A minibinder series against a MerR-type helix-turn-helix protein

The starting design is a helical minibinder of 66 residues that lays its first helix and the end of its third against an HTH MerR-type domain-containing protein from Pseudomonadota. All structures and binding effects here come from computation, not from experiment.

Target: MKISELATKSQINAKTIRYYEQVGLISAPQRASNGYRHYQPGDVDTLIFIRRCRELNIPLDDIKRLVEVQADPNASCAVVDKIIAEQLAQVQRAQRELALLEQSLQTLASCSGEQVDQCTILHKLKAREGAEI

Starting design: SARKRRLRRDARRMLERNARYLAFYFESGDGAATIAAARRLLRAGKISRDEFAGFLYFMFHPDDDD

This is the structural model for those sequences.
């Protein structure tokens, strides 16, 4: 099939498909005797798999490995498990960092346990005390 | 031709090296935003003028027979 049909069936625009080929995420297509690109039905399945991995924010380098494992029915799932575990750990670290940021912002936004003038003390140290001197 | 082969090589180098940054723009389908992102890499000295020329060749010369 031509790249335009592949793009329609995979729901990935043709420029992105060519980009994925260029960076080695998918194999270069076979060429007809006239030089035209010819894609296989399996290329649709590979691109849909890539799209789903990208929706999970899996980096392109890890997707290259997953595509290789997917194509080999005898390959171990251990690589897949490792990649998913690493992505999950990254998400969990980001969640913890966001929770700490939320706590800090809540402290700054809440002056009710401390008077406004205590917040003003921090402001004075940063802003106008130098001007009075 | 040798010129086309060099343009393709230079495009491949910059696309691979900057894949994490550029993938987002390609996947958006916004060609103007993708070109703007590559231009920012050029202005920041992250890619050469030859690499940017290769990138533009990639953007505007489809290898598709449709």
């Amino acid at each position: 099939m031509k790249i335009s049909e592949l793009a329609t069936k995979s729901q990935i625009n043709a420029k992105t498909i060519r980009y994925y080929e260029q960076v080695g995420l998918i194999s270069a297509p076979q060429r007809a005797s006239n030089g035209y690109r010819h894609y296989q039905p399996g290329d649709v399945d590979t691109l849909i798999f890539i799209r789903r991995c990208r929706e999970l924010n899996i980096p392109l380098d890890d997707i290259k490995r997953l595509v290789e494992v997917q194509a080999d029915p005898n390959a171990s799932c251990a690589v897949v498990d490792k990649i998913i575990a690493e992505q999950l750990a990254q998400v969990q670290r980001a969640q913890r960092e966001l929770a700490l940021l939320e706590q800090s912002l809540q402290t700054l936004a809440s002056c009710s346990g401390e008077q406004v003038d205590q917040c003003t003390i921090l402001h004075k140290l940063k802003a106008r005390e130098g001007a009075e001197i | 031709s040798a010129r086309k082969r060099r343009l393709r090589r230079d495009a491949r180098r910059m696309l691979e090296r900057n894949a994490r940054y550029l993938a987002f723009y390609f996947e958006s389908g916004d060609g103007a935003a993708t070109i703007a992102a590559a231009r920012r890499l050029l202005r920041a000295g992250k890619i050469s003028r030859d690499e940017f020329a290769g990138f533009l060749y990639f953007m505007f010369h489809p290898d598709d027979d449709d």

Along helix 1, binder R12, L15, E16, A19 and F26 cover a patch around target Y19, Q22 and V23. Binder A23 rests on target L60, and binder E27 engages target Y20 and R54. From helix 3, F58 and M59 reach target K15, R18, Y19 and Q22, while D63 in the acidic tail pairs with target R37.

In round 1, the binder with L15D and D66N is predicted to bind far less avidly than the start. Binder L15 lies against target Y19 and Q22, whereas D66 only grazes the target's N-terminus. The variant has no reliable pose, but burying a carboxylate in place of leucine is the likelier problem.

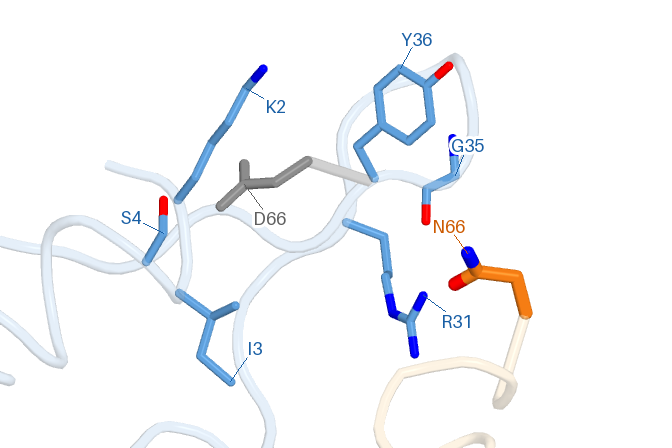
D66N laid onto the earlier pose near target K2, I3, S4 and R31, with the old side chain gray, the new one orange and target residues blue. Only one of the repeated predictions is pictured each time, with dashes for its possible hydrogen bonds; the text follows the consensus of the predictions, so the two can differ.

In round 2, A11D with L22R is a large step backward in modelled binding. Binder A11 makes no lasting contact, and L22 only brushes target Y19. Those contacts do not explain the loss, and the variant cannot be placed with confidence.

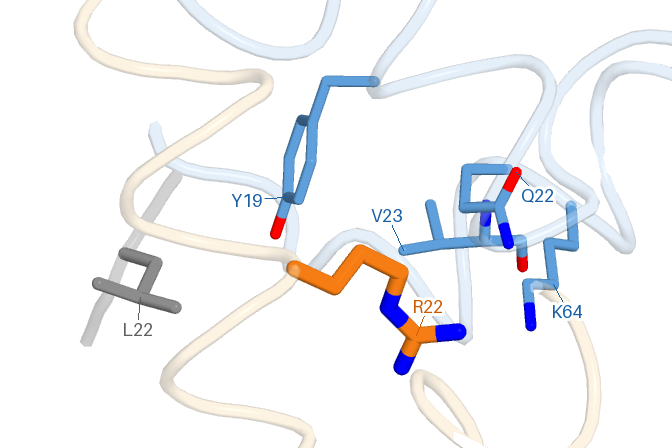
L22R laid onto the earlier pose, beside target Y19, Q22, V23 and K64.

Round 3 tests F26L, which is computed to lower affinity. Binder F26 packs against target K15 and Y19, with its backbone hydrogen-bonded to target N13 and T16. The new pose is uncertain, but leucine probably cannot cover the surface that the ring does.

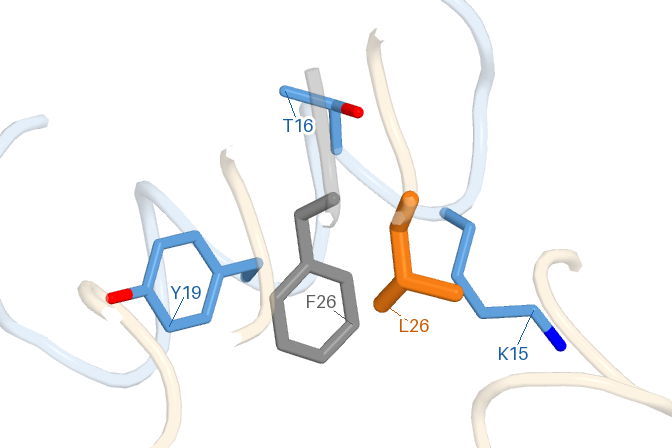
F26L overlaid on the earlier pose, with target K15, T16 and Y19.

With D63K and D64G in round 4, the binder is expected to bind much more weakly than the running best. Binder D63 forms a salt bridge with target R37, which D64 skims. No dependable pose emerges; a lysine facing arginine is a plausible cause, though the mutations are not separated.

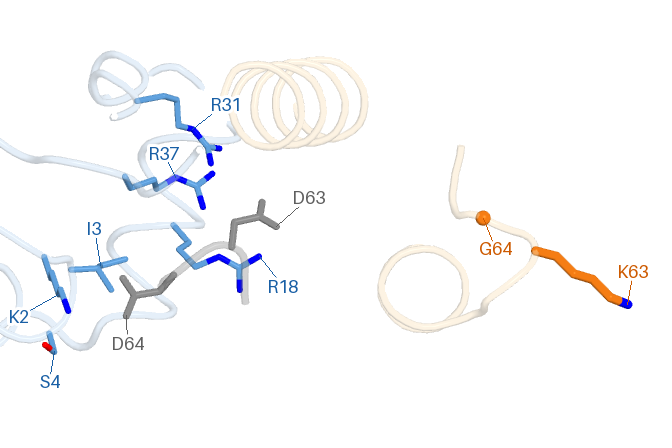
D63K and D64G laid onto the earlier pose, near target R18, R31 and R37.

In round 5, F58Y with D65L is a step backward in predicted binding. Binder F58 nestles against target R18, Y19 and Q22, while D65 hardly reaches target R37. The added hydroxyl may fit poorly, but the pose is too uncertain to show it.

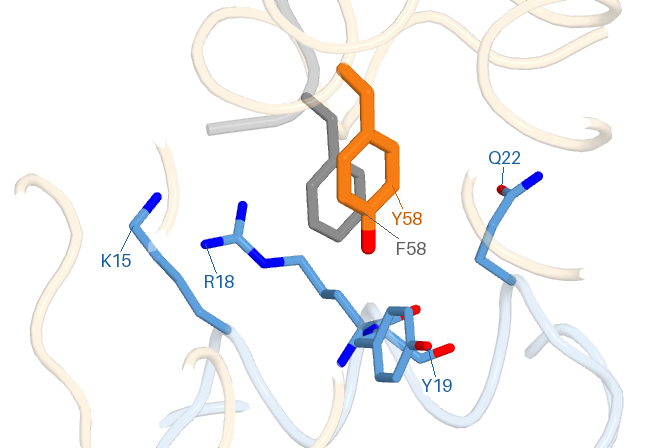
F58Y among target K15, R18, Y19 and Q22.

Round 6 pairs A19L with F60R and is modelled as roughly affinity-preserving. Binder L19 keeps the backbone hydrogen bond to target Y19 and adds packing on target Y19, V23 and L60, while binder R20 gains a salt bridge to target D61. Binder position 60 stays off the interface. The extra contacts bring no clear benefit, and neither mutation is kept.

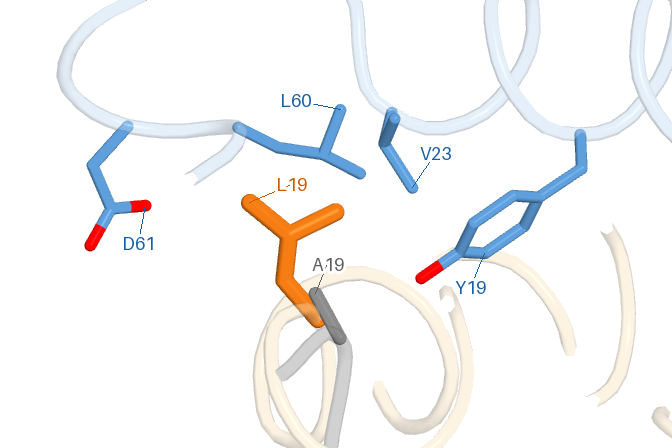
A19L beside target Y19, V23, L60 and D61.

In round 7, the binder with R12N is predicted to bind about as avidly as the running best. Asparagine still leans on target Q22 and adds a hydrogen bond, which may merely replace one to water. The binder keeps R12.

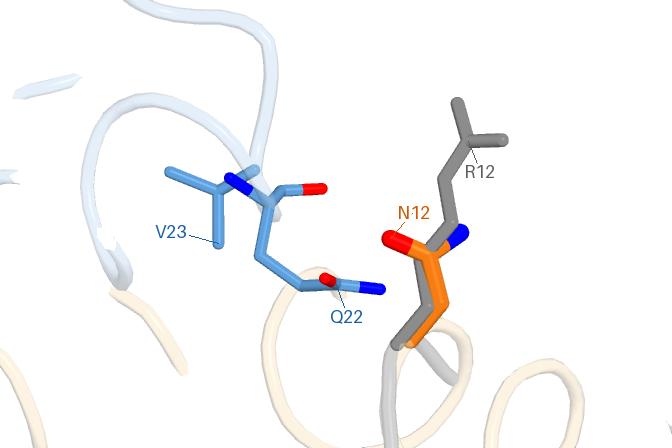
R12N next to target Q22 and V23.

In round 8, E27M with H61R is a major setback for computed binding. Binder E27 hydrogen-bonds to target Y20 and forms a salt bridge with target R54, interactions that methionine cannot reproduce. Binder H61 holds target R18 through its backbone, so losing the glutamate seems the larger cost, though there is no trustworthy pose to check.

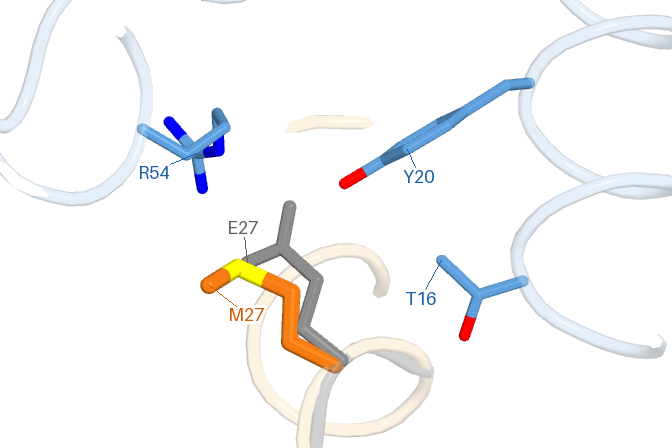
E27M laid onto the earlier pose, facing target T16, Y20 and R54.

Round 9 combines E16Y and D65M and is predicted to lower affinity sharply. Binder E16 rests on target V23, and D65 only glances off target R37. The variant has no settled pose, and these modest contacts leave the loss unexplained.

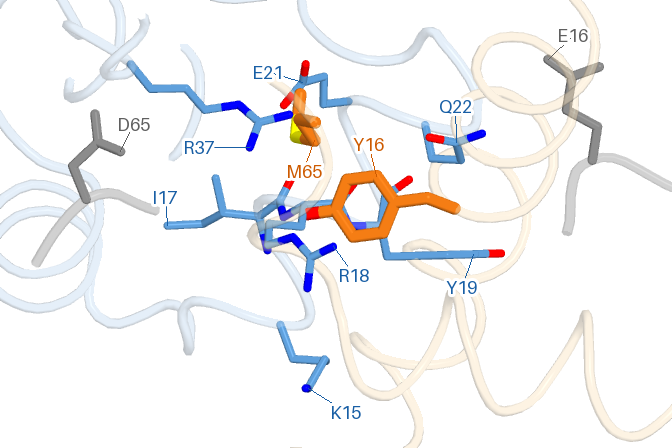
D65M and E16Y overlaid on the earlier pose, with target R18, Y19, Q22 and R37.

With A19V and F58D in round 10, the binder is expected to bind far less avidly than the running best, still the starting design. The variant cannot be placed reliably. Valine could in principle keep the backbone bond from binder A19 to target Y19, but aspartate has little to replace the ring's packing against target R18, Y19 and Q22.

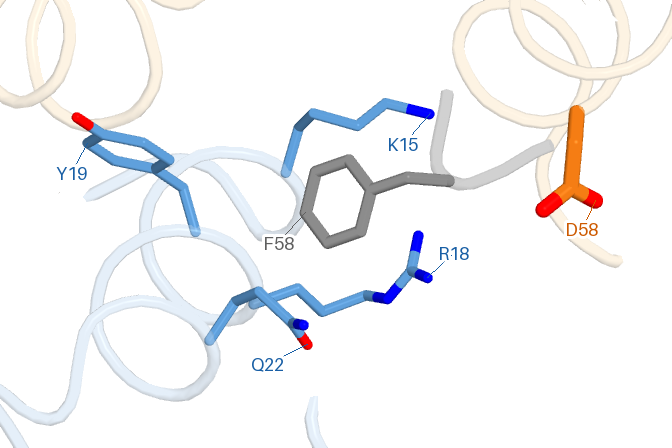
F58D laid onto the earlier pose, among target K15, R18, Y19 and Q22.

In round 11, E16R with F24E is an improvement in predicted binding. Binder R16 stays against target V23 and adds a hydrogen bond to the backbone of target Q22, where a carbonyl suits a long donor. Binder E24 just reaches target R54, whereas F24 had no stable contact. Either mutation could contribute, and both are carried forward.

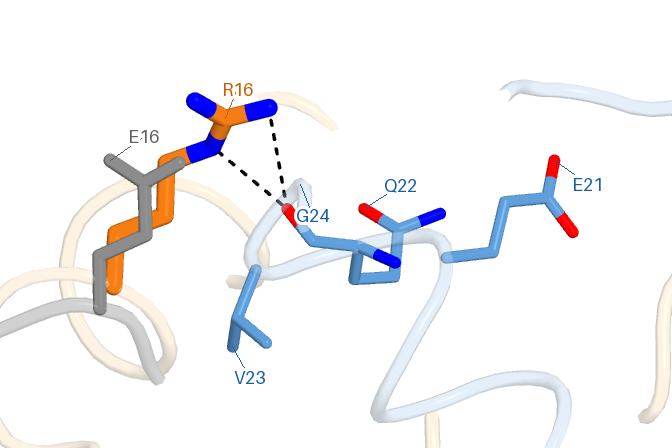
E16R beside target E21, Q22, V23 and G24.

Round 12 introduces G31D, which is computed to enhance affinity greatly. The glycine, in binder helix 2, made no lasting contact, but aspartate forms a salt bridge with target K15. Binder A19 also settles onto target V23, while binder H61 loses its backbone bond to target R18. Pairing a lysine already flanked by binder F26 and M59 probably drives the gain, and the mutation is kept.

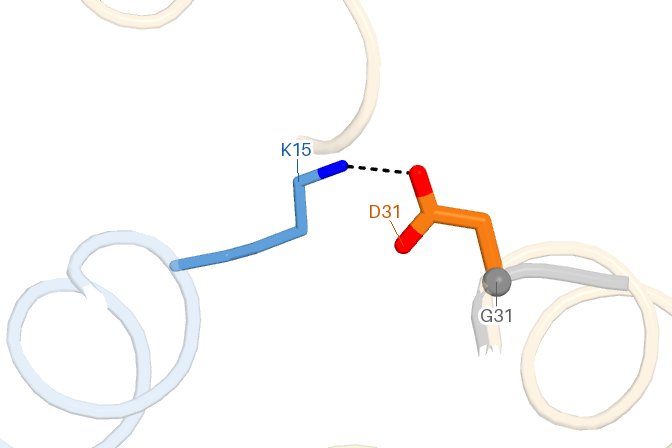
G31D with target K15.

In round 13, the binder with A19R and R20Q is predicted to bind more avidly than the running best. Binder R19 retains the contacts with target Y19 and V23 and adds a salt bridge to target D61. Where R20 had no steady partner, binder Q20 lies on target P59 and hydrogen-bonds to the backbone of target L60. Their shares cannot be separated, and both join the running best.

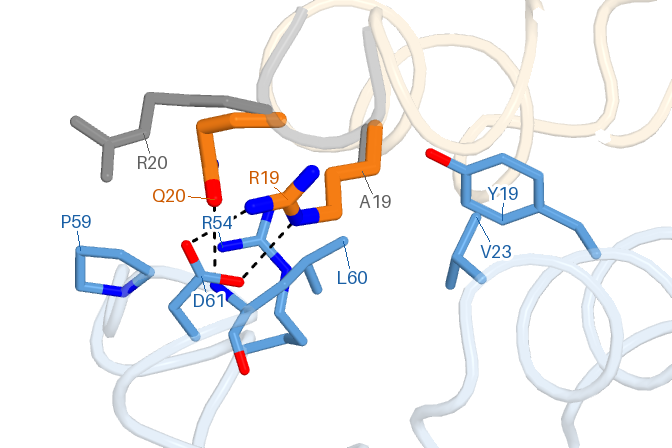
A19R and R20Q near target Y19, V23, P59, L60 and D61.

In round 14, R19V with F58E is a large step backward in modelled binding. Binder V19 touches target L60 but gives up the salt bridge to target D61. Binder E58 trades all the ring's packing and the backbone bond to target R18 for a hydrogen bond to target Q22, and binder M59 loses its backbone bond to target K15. Both sites probably suffer.

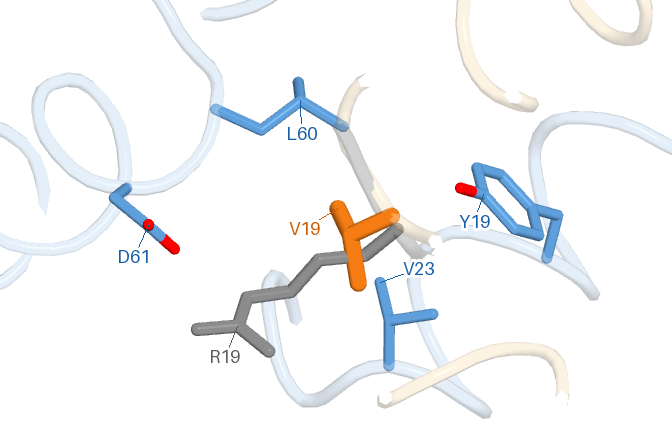
R19V beside target Y19, V23, L60 and D61.

Round 15 tests F58Y alone, which is predicted to lower affinity. Tyrosine keeps the contacts with target R18 and Q22 but hydrogen-bonds to the backbone of target Y19 instead of packing on that residue. Binder M59 again loses its bond to target K15. Accommodating the hydroxyl seems to shift the end of helix 3, which would also fit round 5.

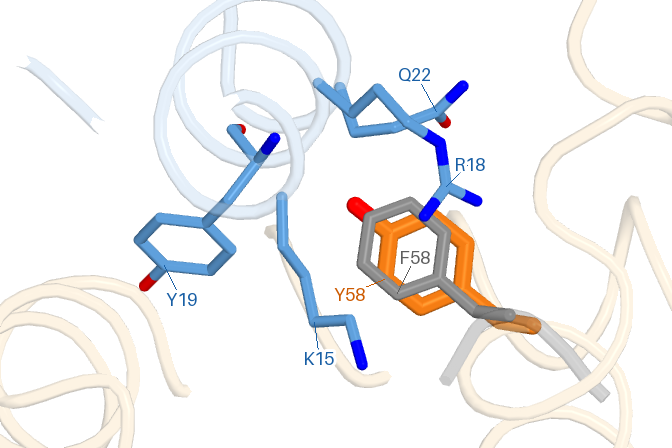
F58Y with target K15, R18, Y19 and Q22.

With D66N alone in round 16, the binder is expected to bind about as avidly as the running best. The terminal residue goes from no regular contact to brushing target R31, and the change is not kept. This points to L15D as the trouble in round 1, although the background now differs.

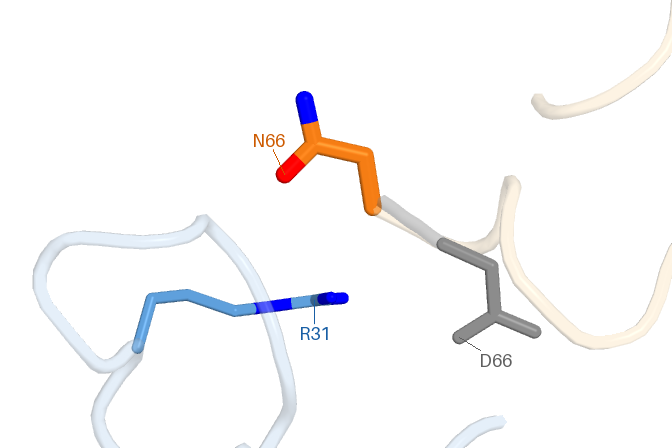
D66N near target R31, with the old binder laid onto the new pose.

In round 17, R16L with L22M is neither a clear gain nor a clear loss in computed binding. Binder L16 still rests on target V23, and M22 covers target Y19 as leucine did. Position 16 loses its bond to the backbone of target Q22, but binder R12 picks one up, perhaps compensating. Neither mutation is kept.

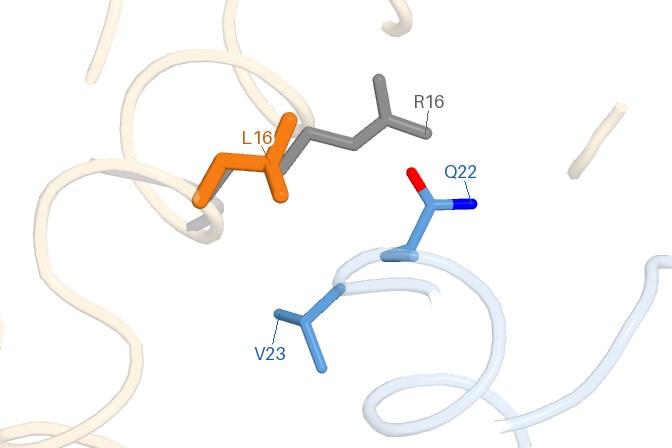
R16L next to target Q22 and V23.

The best design overall comes from round 13. It carries E16R, A19R, R20Q, F24E and G31D, has a confidently modelled interface, and is predicted to bind far better than the start.

Final design: SARKRRLRRDARRMLRRNRQYLAEYFESGDDAATIAAARRLLRAGKISRDEFAGFLYFMFHPDDDD

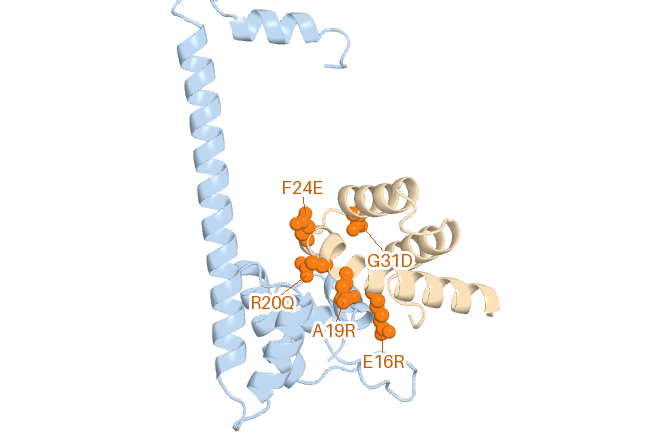
The final complex, with the target pale blue, the binder pale orange and side chains that differ from the start as orange spheres.

The predictions favor a nonpolar center over target Y19 and its neighbors, built from binder L15, F26 and F58, with leucine or methionine at 22 and support from A23 and M59. Around it they favor complementary charges: binder D31 for target K15, the clearest single gain, binder E27 for target R54, and binder R19 for target D61, accompanied by binder Q20 against target P59 and L60. Binder positions 12 and 66 tolerate asparagine, and 16 accepts arginine or leucine against target V23.

They disfavor shrinking binder F26 to leucine or adding a hydroxyl to F58. On the less direct evidence of paired mutations, they also argue against acids at binder positions 15 and 58, removing the charge at 27, and turning the acidic tail basic where it faces target R37.